Mutating a minibinder against a Parcubacteria protein

The target is a pyridoxamine 5'-phosphate oxidase N-terminal domain-containing protein from the Parcubacteria group.

Target sequence: MISPGLKKFIESNAMALATVGKNGKPHNIAVAYVKVVEGKLVISNAHIKVSIKNIEQNPNVSIAVWNKEWEKACVGFEIVGKAKNYTGEKWFEYVCNMPDNEGYKIKSAIVVTPTKIKKLES

Starting binder sequence: GSLVVRAGLATLRFFEENGAVNEEAIEEAAANFVRLFLALQKGSDDPDDDDFRELKERILEEWRKER

The two are predicted to dock like this:
Amino acid sequence: MISPGLKKFIESNAMALATVGKNGKPHNIAVAYVKVVEGKLVISNAHIKVSIKNIEQNPNVSIAVWNKEWEKACVGFEIVGKAKNYTGEKWFEYVCNMPDNEGYKIKSAIVVTPTKIKKLES
Amino acid sequence: GSLVVRAGLATLRFFEENGAVNEEAIEEAAANFVRLFLALQKGSDDPDDDDFRELKERILEEWRKER
């Protein structure tokens, strides 16, 4: 479950999305403007190709999100979950209508349902 | 405790749990994570950067300790 505070944190920072390809091949990309809707992380896809291919055959993903101003507060989270890619329906409509996406050709929404959330601490 | 090291380690554990059993793949995953982290934080992902090499080795060292 994502608290209101964690929602604000996720929506305010870029994050790393880890997916697994064929034969366990690691893949990791930066994503931004991620929104929390109905307890899920919603990622807009304009140029994502390999990660989508990966989640179609293995939906397990990991997200590392951390405070961009880490000198002020050394805070981050690991979010493990299952991802689905939507090229239509409500999730696709949501990302197509996001103001942040104006000027981009959005191809799909990647929606991550969290299964584990863990604070990254020393 | 370094946040980048903890985040990198968490990412490596995820890859290991999902079939990345080859140590070479894990080392490349650590390198890729640090590159992504430095690009996001500093706008630099140069593999010859001292920070790059140090952070990569710290992540791998922590990962090896858990083995």

Every structure and every change in binding here is a computed prediction, not a measurement.

1. The first candidate carries A7L and L40I. Binder Ala7, in helix 1, grazes target Ala64 and Leu120; binder Leu40, in helix 2, rests on target Ala14, Ala30 and Trp66. Does it bind better or worse than the start? Better; predicted binding improves. Leu7 packs against target Ala64, Trp66 and Leu120, while Ile40 keeps its predecessor's partners. Leucine plausibly fills a hydrophobic space that alanine leaves open, though neither mutation is tested alone. This candidate becomes the incumbent, the design that further mutations build on.

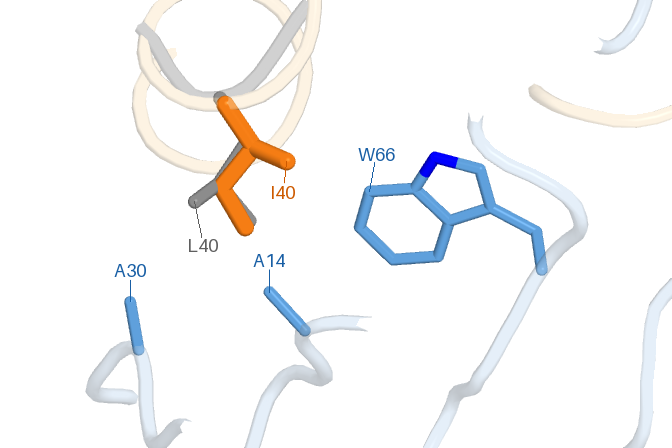
L40I beside target Ala14, Ala30 and Trp66, with the old side chain gray, the new one orange and target residues blue. Throughout, dashed lines are the polar contacts of just the one model drawn; the text follows the consensus of the predictions, so the two can differ.

2. Take F14L with G19Q. Binder Phe14, in helix 1, covers target strand residues Ala18, Val20, Asn60, Val61 and Ser62; the binder's loop residue Gly19 brushes target Val20 and Gly24. Would this candidate outcompete the incumbent? No, it is predicted to lose by a wide margin. Leu14 keeps those partners and adds target Thr19, and Gln19 meets target Gly24. These contacts do not explain the drop; perhaps the loop needs a backbone shape that glycine adopts more easily. The incumbent stays.

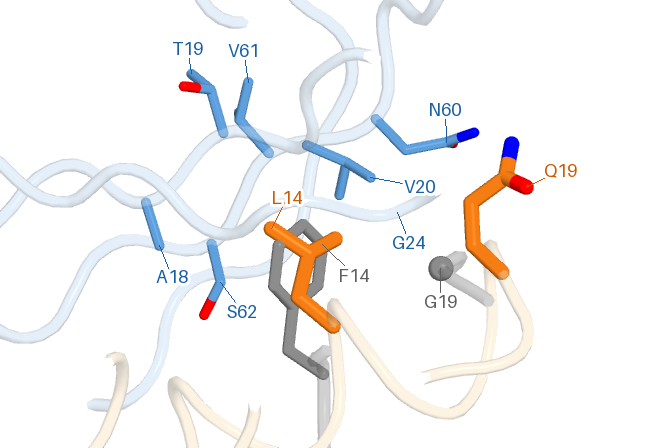
F14L and G19Q among target Ala18, Val20, Gly24 and Asn60 to Ser62.

3. Consider F15M and A20V. Binder Phe15, in helix 1, lies against target Ala18, Val20 and Pro26; the binder's loop residue Ala20 skims target Asn23 and Gly24. Would ordering this pair give us a better binder? Yes, a better one is predicted. Met15 retains only target Pro26, but binder Val20 settles onto target Val20, Gly24 and Pro26, and binder Asn18 gains hydrogen bonds to target Asn58 and Asn60. Shifting bulk from helix to loop may seat this end more snugly. Both mutations are kept.

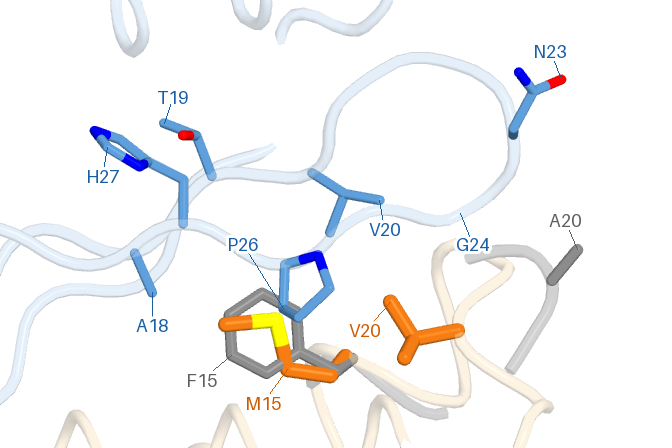
F15M and A20V near target Ala18, Val20, Gly24 and Pro26.

4. Now try N18W and N32D. Binder Asn18, in helix 1, touches target Val20 and hydrogen-bonds to Asn58 and Asn60; binder Asn32, in helix 2, bonds to the backbone of target Asn28. Would binding suffer? Yes, predicted binding suffers badly. Those hydrogen bonds vanish, Trp18 leans on target Val20 and Asn60, and Asp32 hardly reaches target Asn28. Binder Val20 also loses its packing on target Val20 and Pro26. Tryptophan may crowd the loop, or aspartate's charge may sit poorly beside the target backbone. Neither is kept.

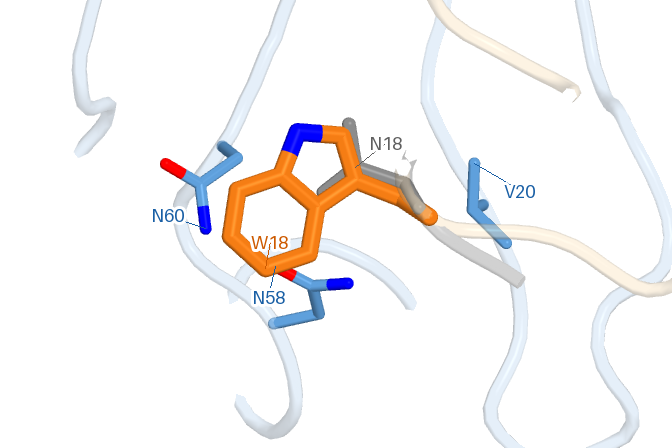
N18W with target Val20, Asn58 and Asn60.

5. F37S and I40L both alter helix 2, where Phe37 lies against target Trp66 and Trp70, and Ile40 against target Ala14, Ala30 and Trp66. Would they be a step backward? Yes, modelled binding worsens. Leu40 has the same partners, but Ser37 reaches only target Trp66, to which binder Gln41 loses its hydrogen bond. Small, polar serine probably covers the tryptophans poorly, although undoing L40I may contribute. The incumbent stands.

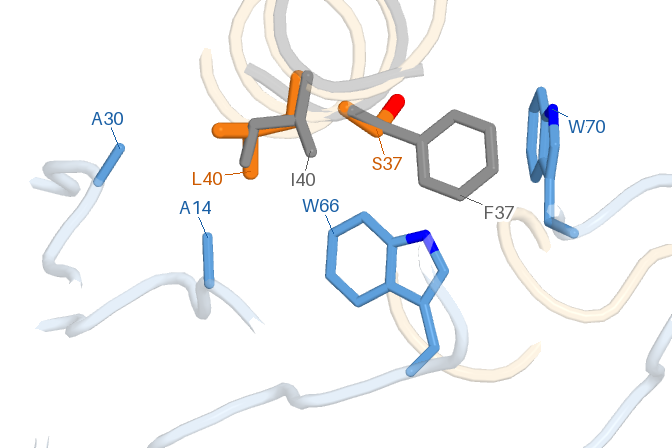
F37S and I40L with target Ala14, Ala30, Trp66 and Trp70.

6. Suppose we are weighing L36V with R53E. Binder Leu36, in helix 2, contacts target Asn28 and Ile29; Arg53, in the binder's third helix, has no lasting target contact. Is binding better or worse? Better, by prediction. Val36 adds target Ala16 and Ala30, binder Phe33 reaches target Ala16, binder Ile40 reaches target Met15, and binder Asn32 hydrogen-bonds to the backbone of target Pro26. The shorter side chain may let helix 2 lie closer, though the distant charge reversal could also matter. Both join the incumbent.

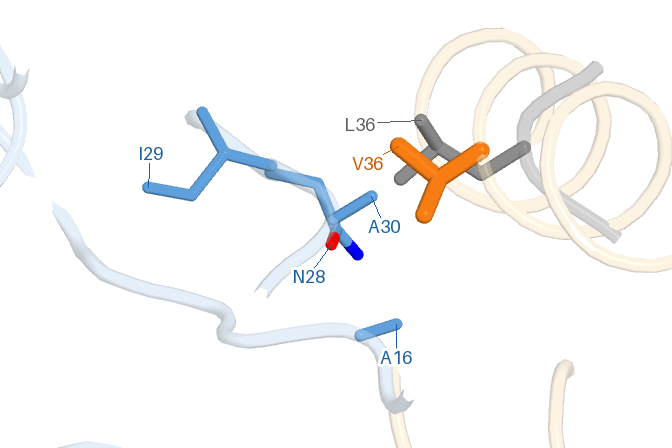
L36V against target Ala16, Asn28, Ile29 and Ala30.

7. Next come N32S and D49E. Binder Asn32 bonds to the backbone of target Pro26, while Asp49, in a binder loop, has no stable target partner. Would this candidate outcompete the incumbent? Plausibly not; they are predicted to be evenly matched. Ser32 only grazes target Asn28, and binder Glu28 loses its salt bridge to target Lys25. Water may compensate for such lost polar contacts. The incumbent remains.

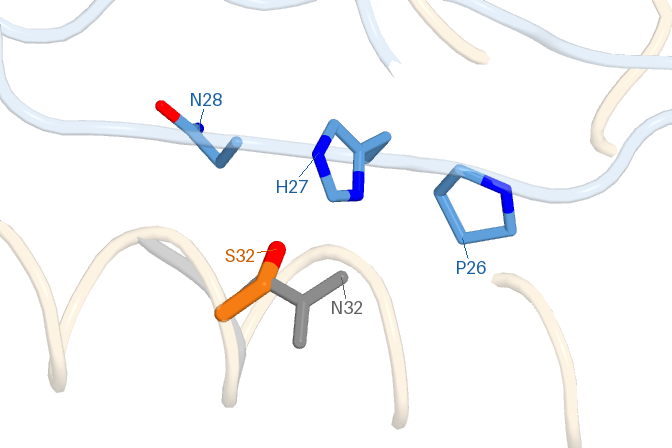
N32S beside target Pro26, His27 and Asn28.

8. With T11I and A25G, we change two light contacts: binder Thr11, in helix 1, brushes target Ala18 and Asn28, and binder Ala25, in helix 2, brushes target Gly24 and Pro26. Would we get a better binder? No, the prediction is an equivalent one. Ile11 extends toward target Ser62 and Ala64, and Gly25 skims only target Pro26. All these contacts remain faint, probably too faint to matter, and neither mutation is adopted.

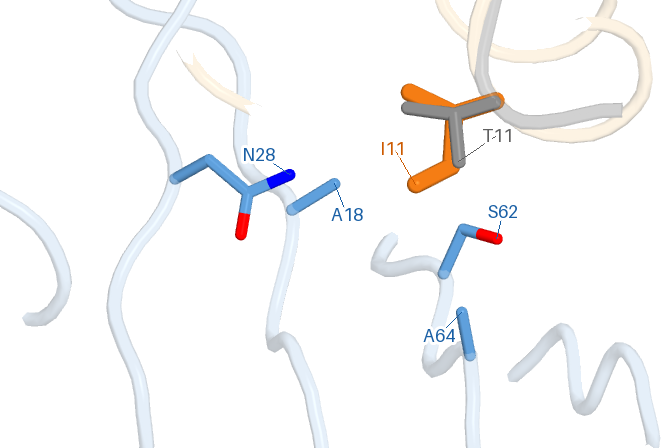
T11I near target Ala18, Asn28, Ser62 and Ala64.

9. Pair T11I with V4P instead. Binder Val4, early in helix 1, rests on target Trp70, and binder Thr11 grazes target Ala18 and Asn28. Would binding suffer? No, it is expected to hold steady. Pro4 still meets target Trp70, and Ile11 again makes only glancing contact. Proline is often tolerated in a helix's first turn, which may apply here. The incumbent is unchanged.

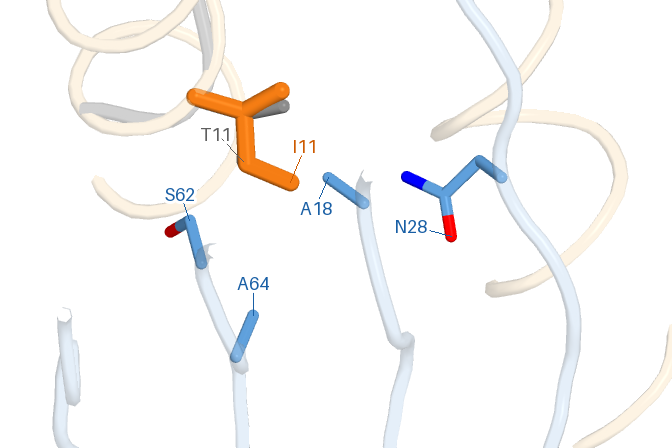
T11I facing target Ala18, Asn28, Ser62 and Ala64.

10. N32S returns with E54A. Binder Asn32 hydrogen-bonds to the target backbone at Pro26; binder Glu54, in helix 3, makes no consistent target contact. Is this a step backward? No, in predicted binding it is more like standing still. Ser32 again just brushes target Asn28, and the salt bridge to target Lys25 again disappears, suggesting that both polar links are dispensable. We keep the incumbent.

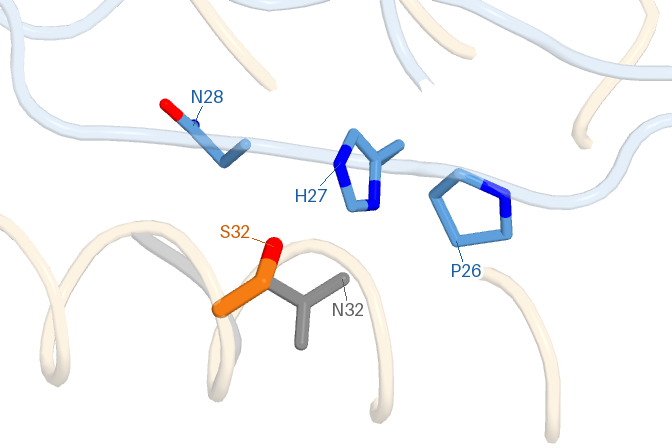
N32S alongside target Pro26 to Asn28.

11. Combine V4P and E54A, where binder Val4 touches target Trp70 and binder Glu54 lies outside the interface. Does this bind better or worse than the incumbent? Neither; computed binding is about the same. Pro4 retains the tryptophan contact, and Ala54 gains none. Proline's nonpolar ring apparently substitutes adequately for valine, but the incumbent stays.

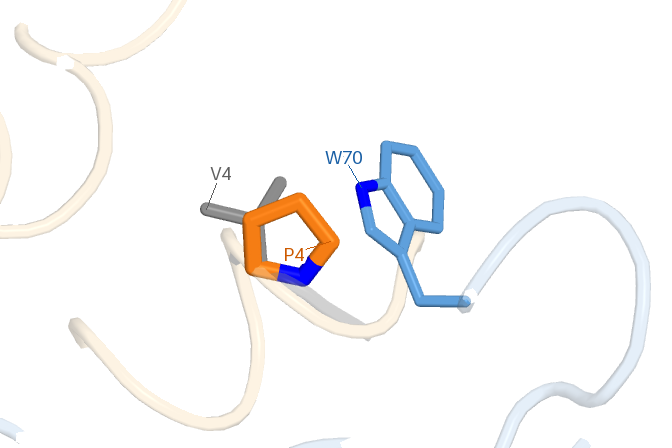
V4P beside target Trp70.

12. Now take V4A and R6T, both in helix 1. Binder Val4 meets target Trp70, and binder Arg6 lies along target Glu121, hydrogen-bonding to its backbone. Would this candidate win a competition with the incumbent? Probably not; the modelled binders look evenly matched. Ala4 loses the tryptophan, Thr6 moves to target Leu120, and binder Leu3 gains a backbone hydrogen bond with target Ser122. This end of the helix seems able to trade contacts cheaply. Neither mutation is retained.

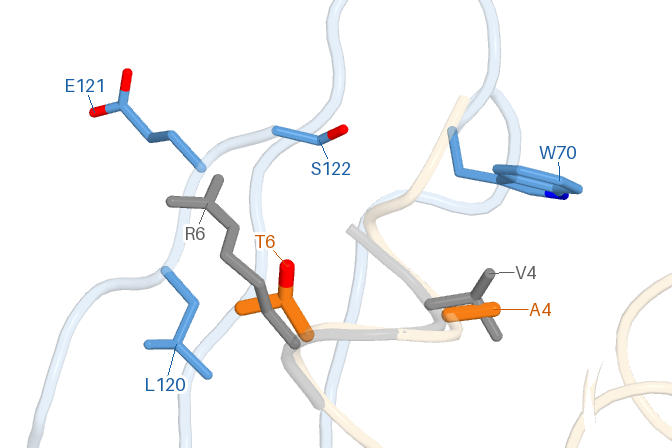
V4A and R6T with target Trp70, Leu120, Glu121 and Ser122.

13. F14W and F37L change two binder aromatics. Phe14 spans target Ala18, Val20 and Asn60 to Ser62; Phe37 touches target Trp66 and Trp70. Would ordering them give a better binder? No, an equivalent one is predicted. Trp14 adds target Thr19 and Val80, but binder Asn18 loses its hydrogen bonds. Leu37 keeps only target Trp66, while binder Gln41 picks up target Trp70. Gains and losses may cancel, and the incumbent stands.

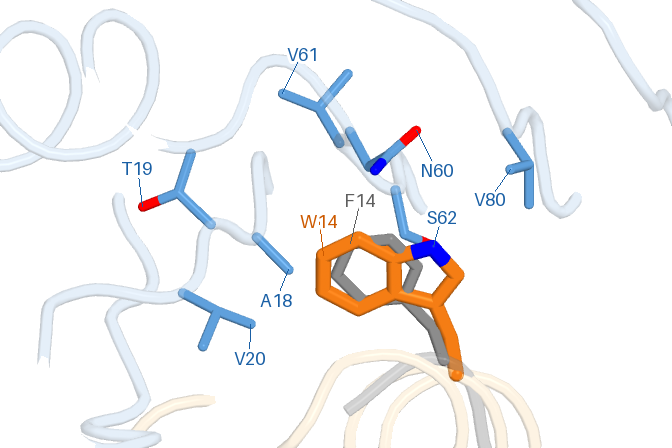
F14W among target Ala18 to Val20, Asn60 to Ser62, and Val80.

14. Try F37L with N18V. Binder Phe37 contacts target Trp66 and Trp70; binder Asn18 touches target Val20 and bonds to Asn58 and Asn60. If both were replaced, would binding suffer? No, predicted binding holds steady. Val18 sits against target Val20 and Asn60, and Leu37 reaches both tryptophans. The asparagine's hydrogen bonds thus seem replaceable, which points toward bulk or charge as the trouble in candidate 4. The incumbent carries on.

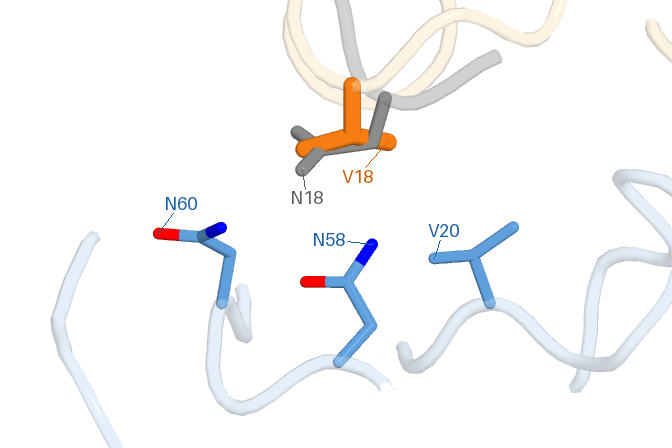
N18V near target Val20, Asn58 and Asn60.

15. At the binder's N-terminus, consider G1S with V4P. Gly1 makes a backbone hydrogen bond with target Ser122, and Val4 leans on target Trp70. Would this set the binder back? No, the prediction leaves it where it is. Ser1 has no lasting contact, Pro4 keeps target Trp70, and binder Arg6 adds target Leu120. A bond between two chain ends is probably worth little. Neither mutation goes forward.

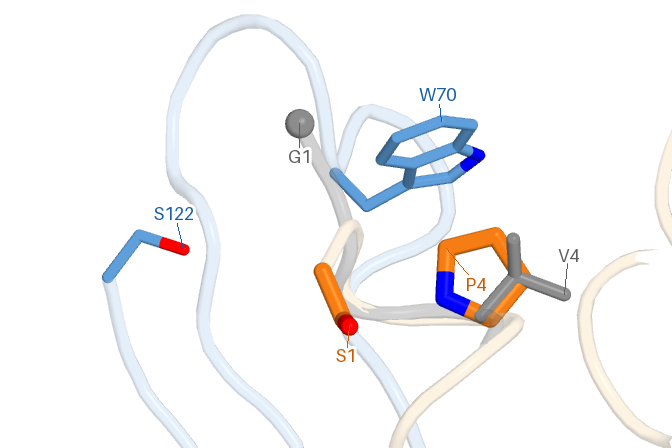
G1S and V4P with target Trp70 and Ser122.

16. Suppose we order F14L with A25P. Binder Phe14 covers target Ala18, Val20 and Asn60 to Ser62, and binder Ala25 skims target Gly24 and Pro26. Does binding rise or fall? Neither; it is predicted to be much the same. Leu14 adds target Thr19, Pro25 remains a light contact, and binder Arg13 forms a salt bridge with target Glu78. Leucine appears tolerable, casting suspicion on G19Q in candidate 2, although the surrounding sequence differs. The incumbent remains.

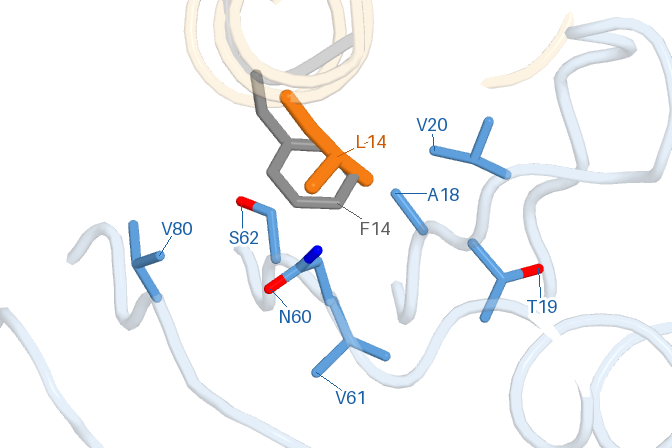
F14L against target Ala18 to Val20, Asn60 to Ser62, and Val80.

17. Take R6K and F14H. Binder Arg6 engages target Glu121, and binder Phe14 covers target Ala18, Val20 and Asn60 to Ser62. Would this candidate outcompete the incumbent? Plausibly not; the computed result is a tie. Lys6 preserves the hydrogen bond to target Glu121's backbone. His14 contacts only target Asn60 to Ser62, but binder Met15 reaches target Ala18, perhaps compensating for the smaller, more polar ring. We stay with the incumbent.

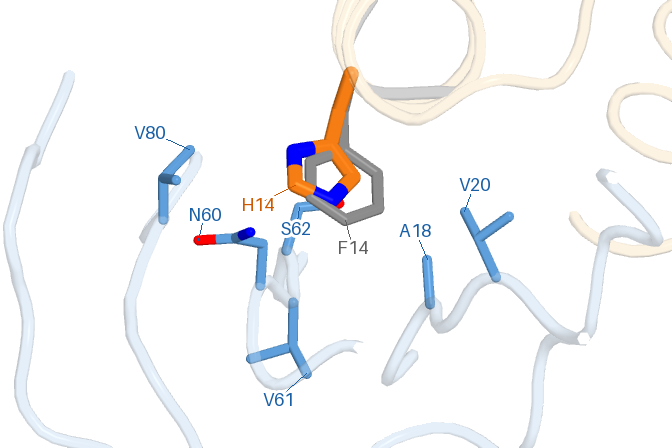
F14H with target Ala18, Val20 and Asn60 to Ser62.

18. Now pair F14H with F37M, replacing the binder's Phe14 on that same strand surface and its Phe37 on target Trp66 and Trp70. Would this buy us a better binder? No, just a comparable one in the prediction. His14 again keeps target Asn60 to Ser62, and Met37 touches both tryptophans. Flexible, nonpolar methionine probably supplies the cover that serine lacks. Neither mutation is adopted.

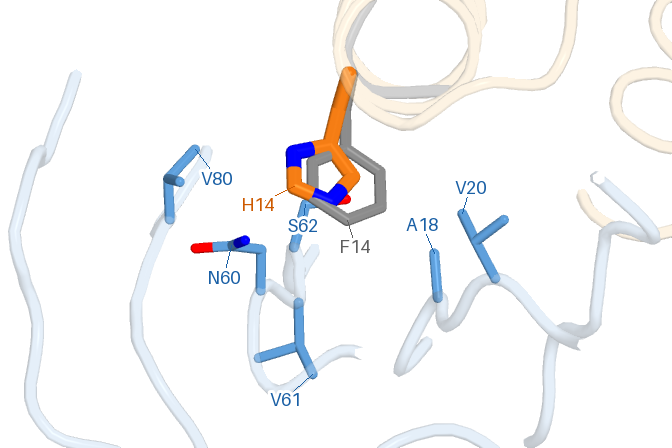
F14H near target Ala18, Val20, Asn60 to Ser62, and Val80.

19. Consider R6E with F37Y. Binder Arg6 lies against target Glu121 and bonds to its backbone; binder Phe37 rests on target Trp66 and Trp70. Would this be a step backward? No, predicted binding stands still. Glu6 merely grazes target Leu120, while Tyr37 keeps both tryptophans. The positive charge at position 6 seems unnecessary, and tyrosine plausibly packs much as phenylalanine does. The incumbent stays.

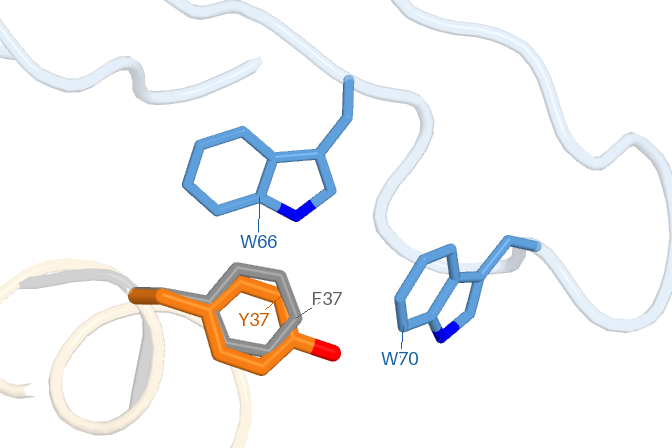
F37Y beside target Trp66 and Trp70.

The best design overall is candidate 6, which carries A7L, F15M, A20V, L36V, L40I and R53E and is predicted to bind far better than the start.

Final binder sequence: GSLVVRLGLATLRFMEENGVVNEEAIEEAAANFVRVFLAIQKGSDDPDDDDFEELKERILEEWRKER

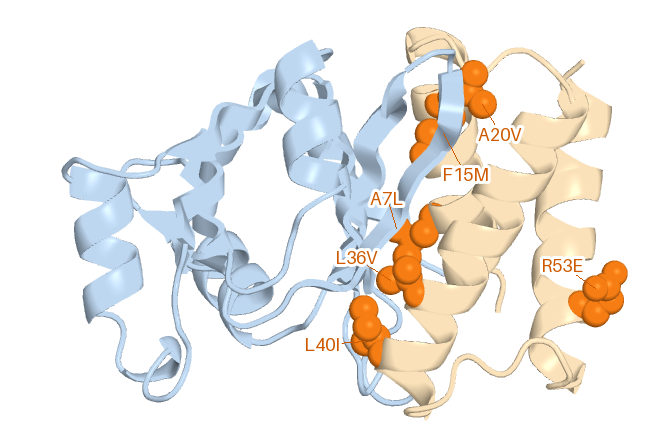
The final complex, with the target pale blue, the binder pale orange and side chains that differ from the start as orange spheres.

What, then, does this target want? The predictions favor well-fitted nonpolar side chains along two helices and their connecting loop. In binder helix 1, Leu3 covers target Cys74 to Gly76 and Leu120, Leu7 meets target Ala64, Trp66 and Leu120, and Phe14 lies across the target strands at Ala18 and Ser62. Binder Met15 and Val20 gather around target Pro26. In binder helix 2, the beta-branched Val36 and Ile40 fit the target's alanine-rich patch of Ala14, Ala16 and Ala30, while Phe37 covers target Trp66 and Trp70, and Gln41 hydrogen-bonds to target Trp66 and the Lys68 backbone. Because the favored mutations arrive in pairs, none earns the credit alone.

The predictions allow leucine, tryptophan or histidine at binder position 14, and leucine, methionine or tyrosine at 37, in at least one pairing each. They show little dependence on the hydrogen bonds from binder positions 1, 6, 18 and 32. With the same caution about pairs, they argue against glutamine in place of the binder's Gly19, bulky tryptophan at 18 together with aspartate at 32, and small, polar serine at 37 beside the target's tryptophans.